The target is the DNA translocase FtsK from Streptomyces, possibly just one domain of it: MPRMATPSTPATVPPLERAIELVATRQHGAVSALQRWMRISFREANDLMNQMHQLGHVGPASGSRARDVYVRRCDQCGRIGKRAFTVLEAPGINPITVCTAKAACRKRWPKPLVDDAA

The starting antibody Fv, numbered sequentially along its heavy (H:) and light (L:) chains, with target residues left unprefixed: VH: EVQLVESGGGVVQPGRSLRLSCAASGFTFSDYGMHWVRQAPGKGLEWVAVIWYDGSKKYYADSVKGRFTISRDNSKSTLYLQMNNLRAEDTAVYYCARERPDGVGYKGEYFDALDYWGQGTLVTVSS VL: QSVLTQPPSVSAAPGQKVTISCSGSSSNIELSFNSWYQQLPGTAPKLLIYDDDKRPSGIPDRFSGSKSGTSATLGITGLQTGDEADYYCGTWDILLRRFVFGGGTKLTVL

Predicted starting complex, target first:
Amino acid sequence: MPRMATPSTPATVPPLERAIELVATRQHGAVSALQRWMRISFREANDLMNQMHQLGHVGPASGSRARDVYVRRCDQCGRIGKRAFTVLEAPGINPITVCTAKAACRKRWPKPLVDDAA
Amino acid sequence: EVQLVESGGGVVQPGRSLRLSCAASGFTFSDYGMHWVRQAPGKGLEWVAVIWYDGSKKYYADSVKGRFTISRDNSKSTLYLQMNNLRAEDTAVYYCARERPDGVGYKGEYFDALDYWGQGTLVTVSS
Amino acid sequence: QSVLTQPPSVSAAPGQKVTISCSGSSSNIELSFNSWYQQLPGTAPKLLIYDDDKRPSGIPDRFSGSKSGTSATLGITGLQTGDEADYYCGTWDILLRRFVFGGGTKLTVL
């Protein structure tokens, strides 16, 4: 049976890791957005946003404005990083973000479980 | 040895339906994604549809979307293509093909190469 | 309106070398994996190359694949009359979520 990379869920992932994933995927660094997405208090969302800033993933606080987002997430392998992504888009199709280094990206995919030939 | 044998082709009038089958043997069918590919007489290959190993994902070419349904019965090692509202441009040899196993992209939206093919079954849609 | 573009035909003498090109886009050739298929007259297609440059068991090493940017290339050396066939490139398009083939290239061995 092939295995797939699964989007994180609240029950199995630390809040900071989940917050990074959401911000990098949605490209929106607003504390209020994170609060709604994770269903957490403003204080908790603000603390997570500050932790992401300390890690270099988002910009500094600027009043109530959304912070700059410096990281992206690959829709194929789940990698979060600052560089080596391409955004693919076409009319009527939701955009996707993918790694530009496709061989390295593929190595991060879960491998399918198949029987040996015989 | 890996074998794929298509059946169910024939001559039908436009607007009618036809169901193709592909009997698989020589491998564990339920471990593999499966595809349909067609070839109109004197023309090139046209990919038609794919179904995931467990049937959980299906993708179609725009030319057949809404009219064709790919399905599988893993207990019988058989792939199906239900073709409704057939048109003259659906006239082709229809091949089933096995996906080479090589990892799954995020959300199961990656398919690799087609490593084994059947010999095809001819569908003719004629008035 | 093939998503992948191949020359319609190529030819060369026995023993010579030929290449067949396949041009696509970022969402297929460049950022996905390319495969090549041989179709001998009156037969089903057969996989020659997968993962851009790898040969399945039983395919001789005179068949080779390569890729640069949005273009893939099939190379055939030591041409034999039995190589006379149609050749197709194929890849999964990660944006459109469909498998796409080139229009095919007829190889004539003179």

All structures and outcomes here come from computation, not from experiment.

What does L:Ser32→Gly do in CDR-L1?

Result: The candidate is predicted to bind much worse. The serine only grazes Lys102, yet with glycine the model finds no reliable pose. So faint a contact hardly explains the loss; extra flexibility may unsettle the loop.

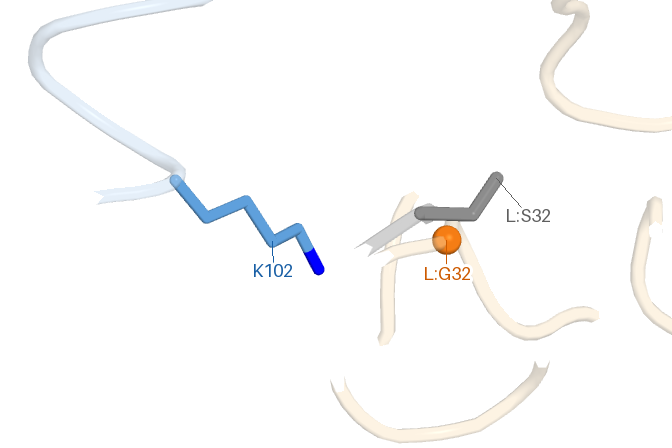
L:Ser32→Gly beside Lys102, with the old side chain in gray, the new one in orange and the target's residues in blue. Here and below, any dashes link polar atoms that lie close in one sampled model; the text counts only contacts that most of the models share.

How does the neighboring L:Leu31→Val fare?

Result: This change is expected to hurt. Leucine rests against Thr86 and Leu88, whereas valine makes a backbone hydrogen bond to Gln76 instead, probably too short to reach the same patch. The antibody shifts, gaining heavy-chain contacts but losing the salt bridge from L:Asp52 to Lys102.

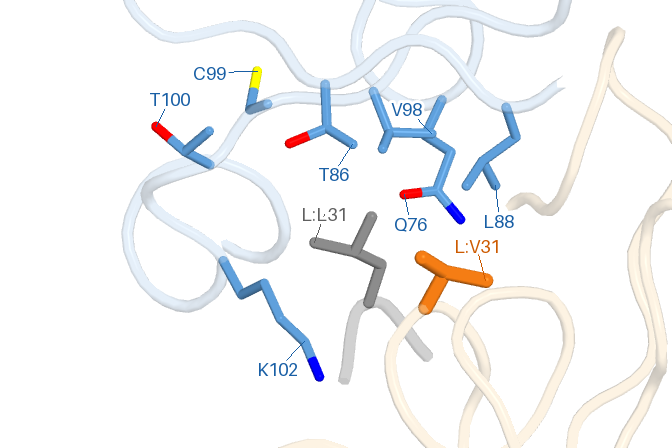
L:Leu31→Val with Gln76, Thr86 and Leu88.

What happens with L:Ser32→Arg?

Result: The candidate is predicted to bind better and becomes the parent. Where serine brushed Lys102, arginine hydrogen-bonds to Gln76, makes a backbone hydrogen bond with Lys102 and lies against Trp109. A long, flexible side chain with a polar tip seems to suit this mixed polar and aromatic site. As the pose adjusts, L:Phe33 also reaches Ala103.

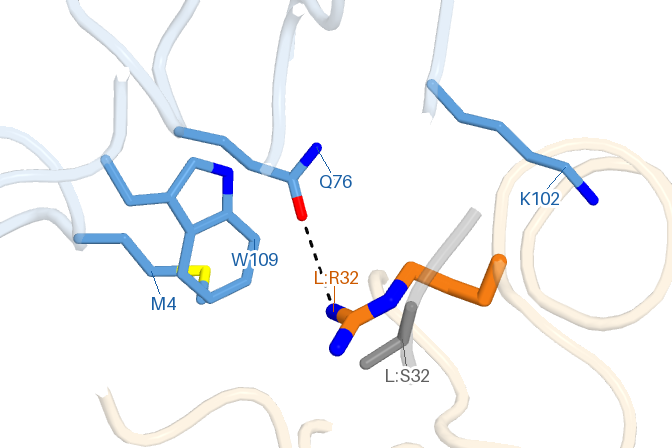
L:Ser32→Arg with Gln76, Lys102 and Trp109.

What about L:Asp51→Glu in CDR-L2?

Result: It is expected to hurt badly. The aspartate forms a salt bridge with Arg106, and the glutamate candidate has no dependable pose. The charge is the same, so the added length is the likely problem.

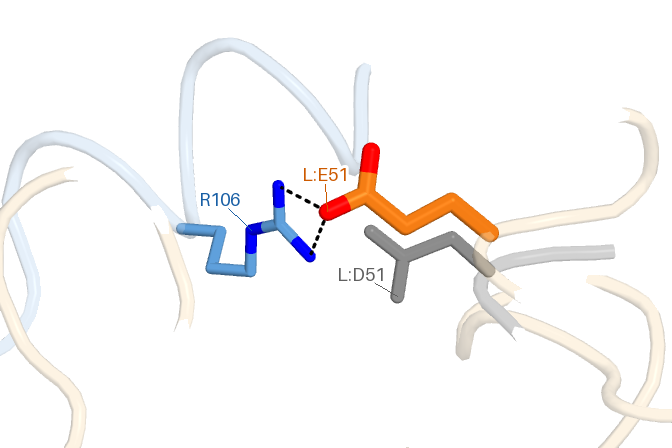
L:Asp51→Glu beside Arg106.

What is the effect of L:Ser26→Phe in CDR-L1?

Result: Predicted binding is far worse. Serine sits at the very edge of Leu88. An aromatic ring might seem a natural partner for leucine, but no convincing complex emerges, perhaps because the ring crowds this margin.

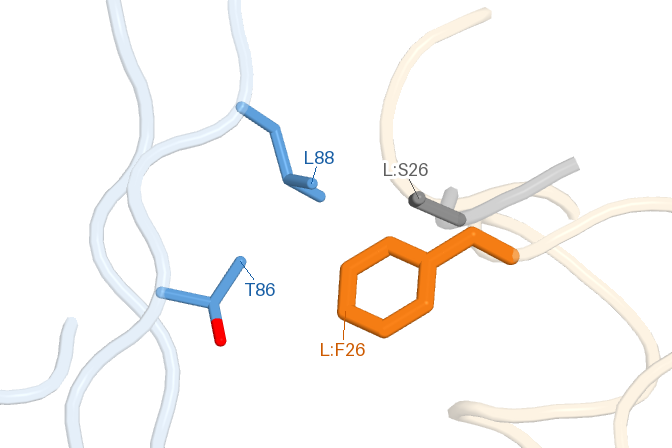
L:Ser26→Phe near Thr86 and Leu88.

What comes of adding a hydroxyl, with L:Phe33→Tyr?

Result: The candidate is predicted to bind much worse. Phenylalanine nestles against Lys102, Ala103 and Arg106 on a target helix, while tyrosine leaves the placement uncertain. The site may offer neither room nor a partner for the hydroxyl.

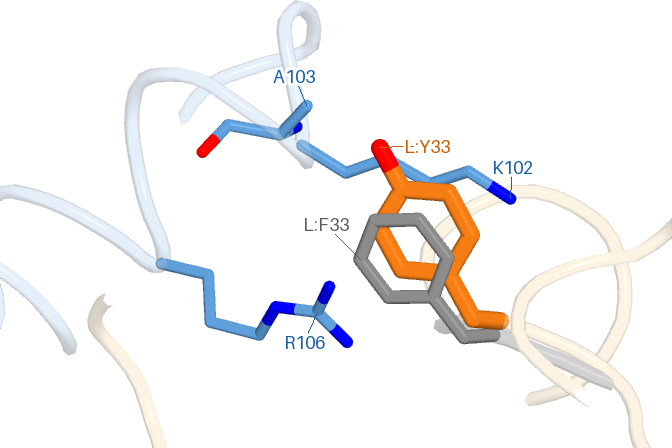
L:Phe33→Tyr laid onto the parent's pose, with Lys102, Ala103 and Arg106.

How does L:Leu95→His play out in CDR-L3?

Result: This is expected to hurt severely. Leucine meets a hydrophobic cluster of Leu88, Ile93 and Ile96, and with histidine the model cannot settle on a pose. A polar ring is probably a poor match for these greasy side chains.

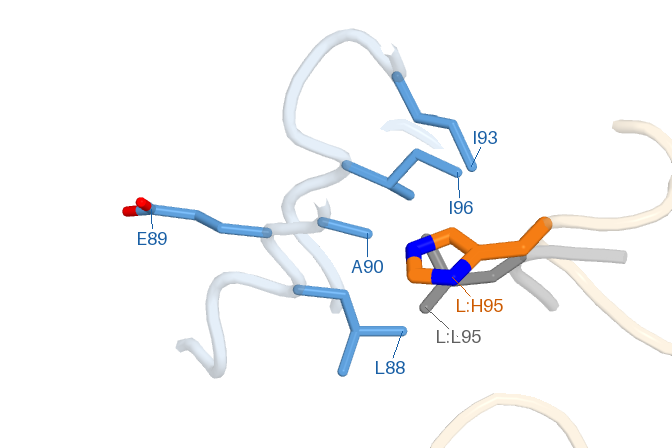
L:Leu95→His with Leu88, Ile93 and Ile96.

What does H:Lys107→Pro do in CDR-H3?

Result: The candidate is predicted to bind worse. Neither residue keeps a steady hold on the target, although the pose moves and H:Tyr106 picks up Pro110. The contacts do not explain the decline; proline may constrain the loop unhelpfully.

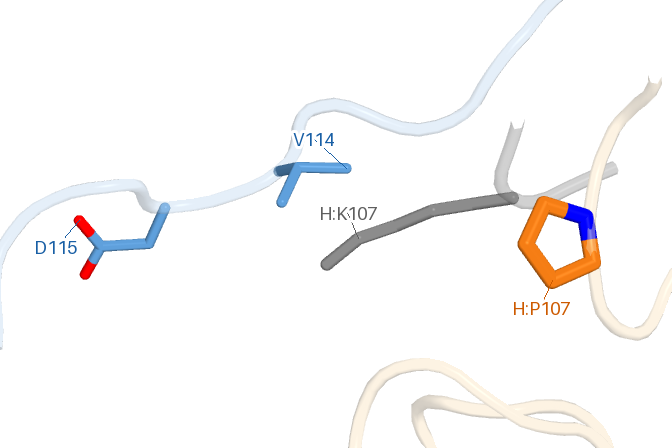
H:Lys107→Pro with Val114 and Asp115.

How does L:Phe33→Trp compare with the parent?

Result: Binding is predicted to be far worse. Tryptophan keeps Lys102 and Arg106 but trades Ala103 for Trp109, and H:Tyr110 gains a hydrogen bond to Arg106 in the shifted pose. On paper that looks adequate, but the larger ring may spoil a close fit against the helix.

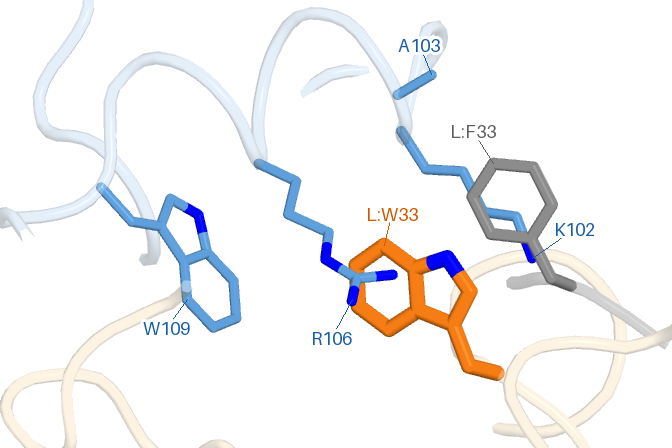
L:Phe33→Trp with Lys102, Ala103, Arg106 and Trp109.

What follows from H:Tyr110→Pro in CDR-H3?

Result: Predicted binding is about the same, and the parent stays. Tyrosine leans on Arg106 and Trp109, while proline only skims them. The ring's packing apparently contributes little overall.

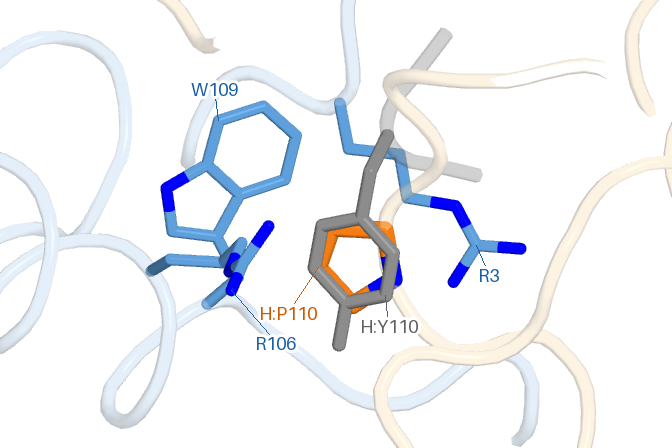
H:Tyr110→Pro beside Arg106 and Trp109.

What if the change is L:Arg32→Trp?

Result: It is expected to hurt greatly. Arginine engages Gln76, Lys102 and Trp109, but tryptophan yields no trustworthy pose. Bulk alone is not enough here, which suggests that arginine's flexibility and polar tip matter.

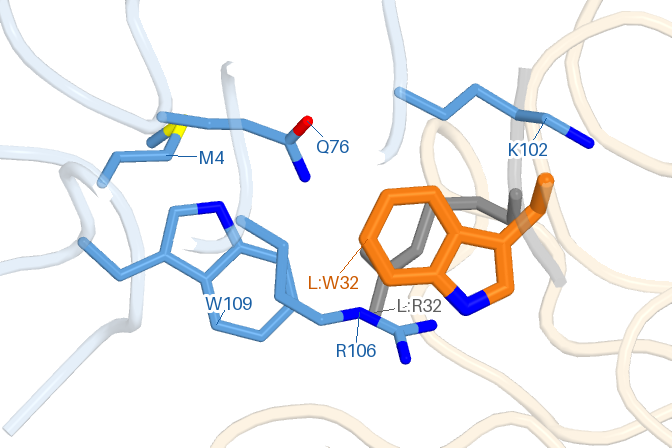
L:Arg32→Trp with Gln76, Lys102 and Trp109.

And how does L:Leu31→Trp do?

Result: The candidate is predicted to bind much worse. Leucine's seat on Thr86 and Leu88 gives way to a complex the model cannot place with confidence. If valine is too short for this spot, tryptophan is plausibly too large.

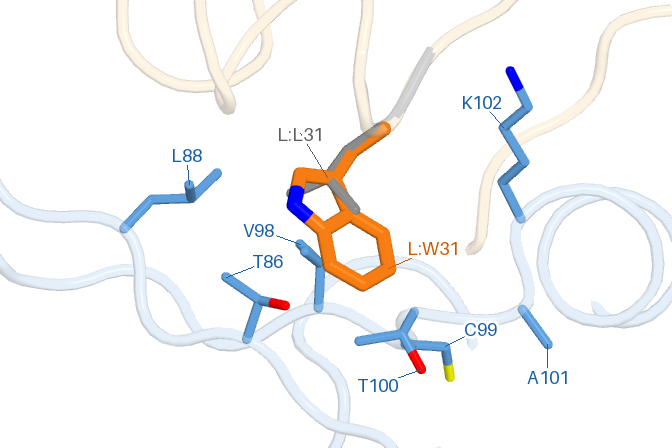
L:Leu31→Trp laid onto the parent's pose, with Thr86, Leu88 and Val98.

What comes of removing a hydroxyl, with H:Tyr110→Phe?

Result: Little changes in predicted binding, so the parent is kept. Phenylalanine covers Arg106 and Trp109 as tyrosine does. In the shifted pose, H:Asp102 loses its salt bridge to Arg106 and L:Leu95 gains Glu89, with no clear net effect.

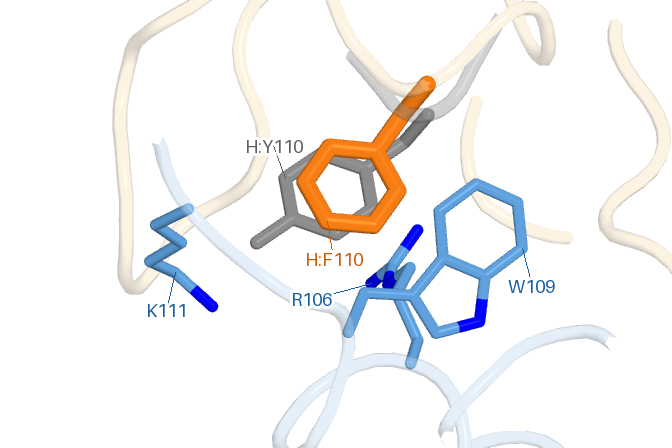
H:Tyr110→Phe beside Arg106 and Trp109.

Where does H:Asp112→Trp in CDR-H3 lead?

Result: This change is expected to hurt a great deal. Aspartate pairs with the charge of Arg106, whereas tryptophan merely rests on Arg106 and Trp109. H:Asp102 and H:Tyr110 also stop packing against Arg106. Aromatic contact seems a poor substitute for the salt bridge.

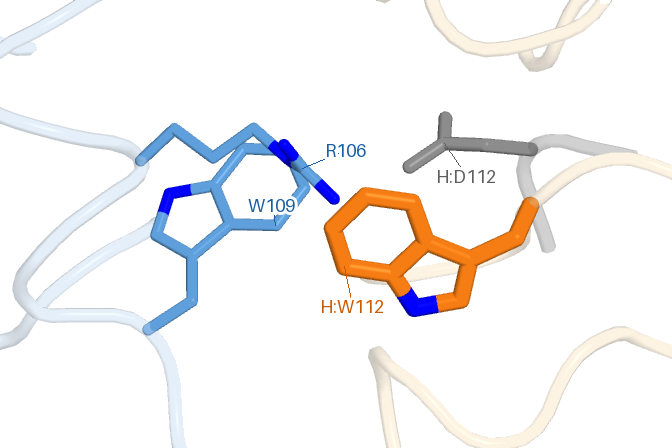
H:Asp112→Trp with Arg106 and Trp109, the parent laid onto the new pose.

What is the outcome of L:Leu31→Gly?

Result: Predicted binding is much worse. The packing on Thr86 and Leu88 disappears, and in the altered pose glycine only grazes Gln76 and Lys102. With valine and tryptophan, this points to a site that needs a hydrophobic side chain of about leucine's size.

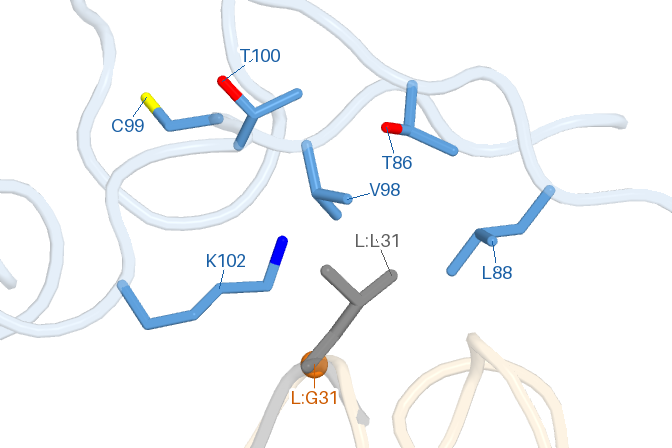
L:Leu31→Gly with Thr86, Leu88 and Lys102.

How does H:Lys107→Ser turn out?

Result: The change is expected to help, and this candidate becomes the parent. Like lysine, serine has no lasting contact with the target. The pose shifts, with L:Leu95 gaining Glu89 and H:Tyr110 leaving Arg106, but that does not clearly account for the gain. Proline also removes the charge and is predicted to hurt, so the loop's shape or freedom may be involved.

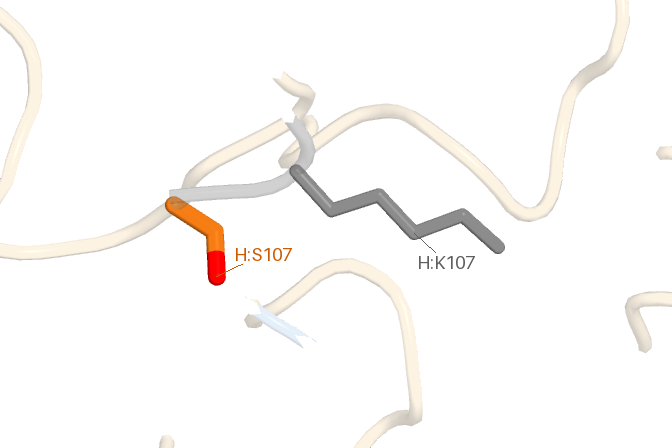
H:Lys107→Ser with the earlier design laid onto the new pose and no target residue close enough to draw.

What does L:Phe33→Leu do?

Result: The candidate is predicted to bind far worse. Leucine touches Arg106 and Trp109 but lets go of Lys102 and Ala103. The heavy chain gains contacts with Met1 and Arg3, while H:Asp102 loses its salt bridge to Arg106. Together with tyrosine and tryptophan, this suggests a site closely matched to a plain phenyl ring.

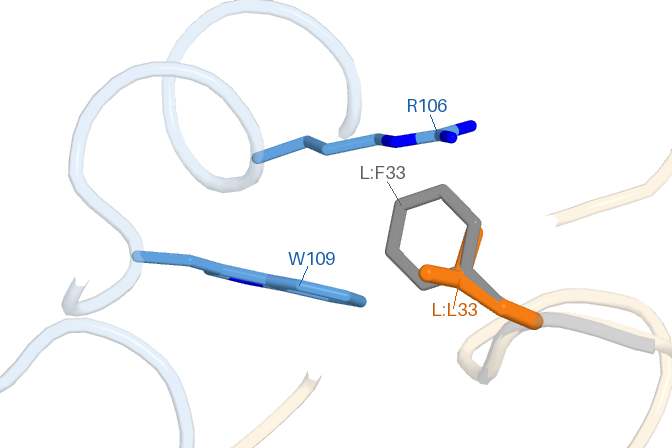
L:Phe33→Leu with Arg106 and Trp109, the parent laid onto the new pose.

The best design carries L:Ser32→Arg/H:Lys107→Ser. It is predicted to bind much better than the starting antibody, though its modelled interface is only moderately confident.

Its sequence is: VH: EVQLVESGGGVVQPGRSLRLSCAASGFTFSDYGMHWVRQAPGKGLEWVAVIWYDGSKKYYADSVKGRFTISRDNSKSTLYLQMNNLRAEDTAVYYCARERPDGVGYSGEYFDALDYWGQGTLVTVSS VL: QSVLTQPPSVSAAPGQKVTISCSGSSSNIELRFNSWYQQLPGTAPKLLIYDDDKRPSGIPDRFSGSKSGTSATLGITGLQTGDEADYYCGTWDILLRRFVFGGGTKLTVL

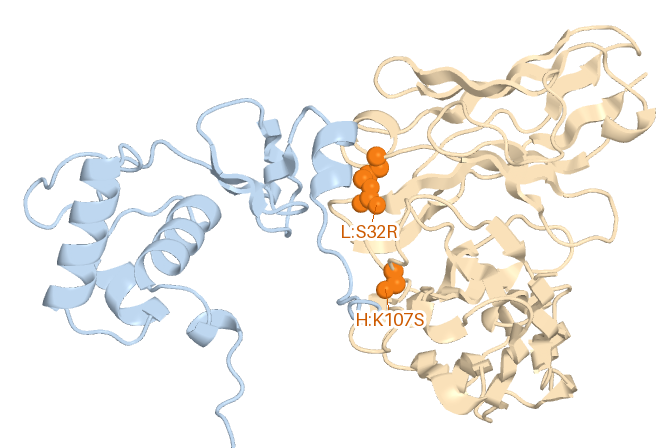
The whole final complex, with the target in pale blue, the binder in pale orange and the changed side chains as orange spheres.

So what does this target want from a binder? The predictions favor acidic side chains facing its basic helix. L:Asp51 and H:Asp112 pair with Arg106, and neither a longer acid at the first nor tryptophan at the second is tolerated. H:Asp102 also pairs with Arg106 but seems less essential, and L:Asp52 pairs with Lys102, though neither is changed directly.

In CDR-L1, the predictions favor leucine at L:31 against Thr86 and Leu88, arginine at L:32 reaching Gln76 and Trp109, and phenylalanine at L:33 against Lys102, Ala103 and Arg106. In CDR-L3, L:Leu95 and the untested L:Ile94 cover the hydrophobic surface around Leu88. CDR-H3 lies along Trp109, Pro110 and Pro112; here H:110 accepts tyrosine, phenylalanine or proline, and H:107 does best with serine despite having no steady contact.

The changes to avoid, by these predictions, are glycine or tryptophan at L:31 and L:32, valine at L:31, a larger or non-aromatic side chain at L:33, a bulky ring at L:26, a polar ring at L:95 and proline at H:107.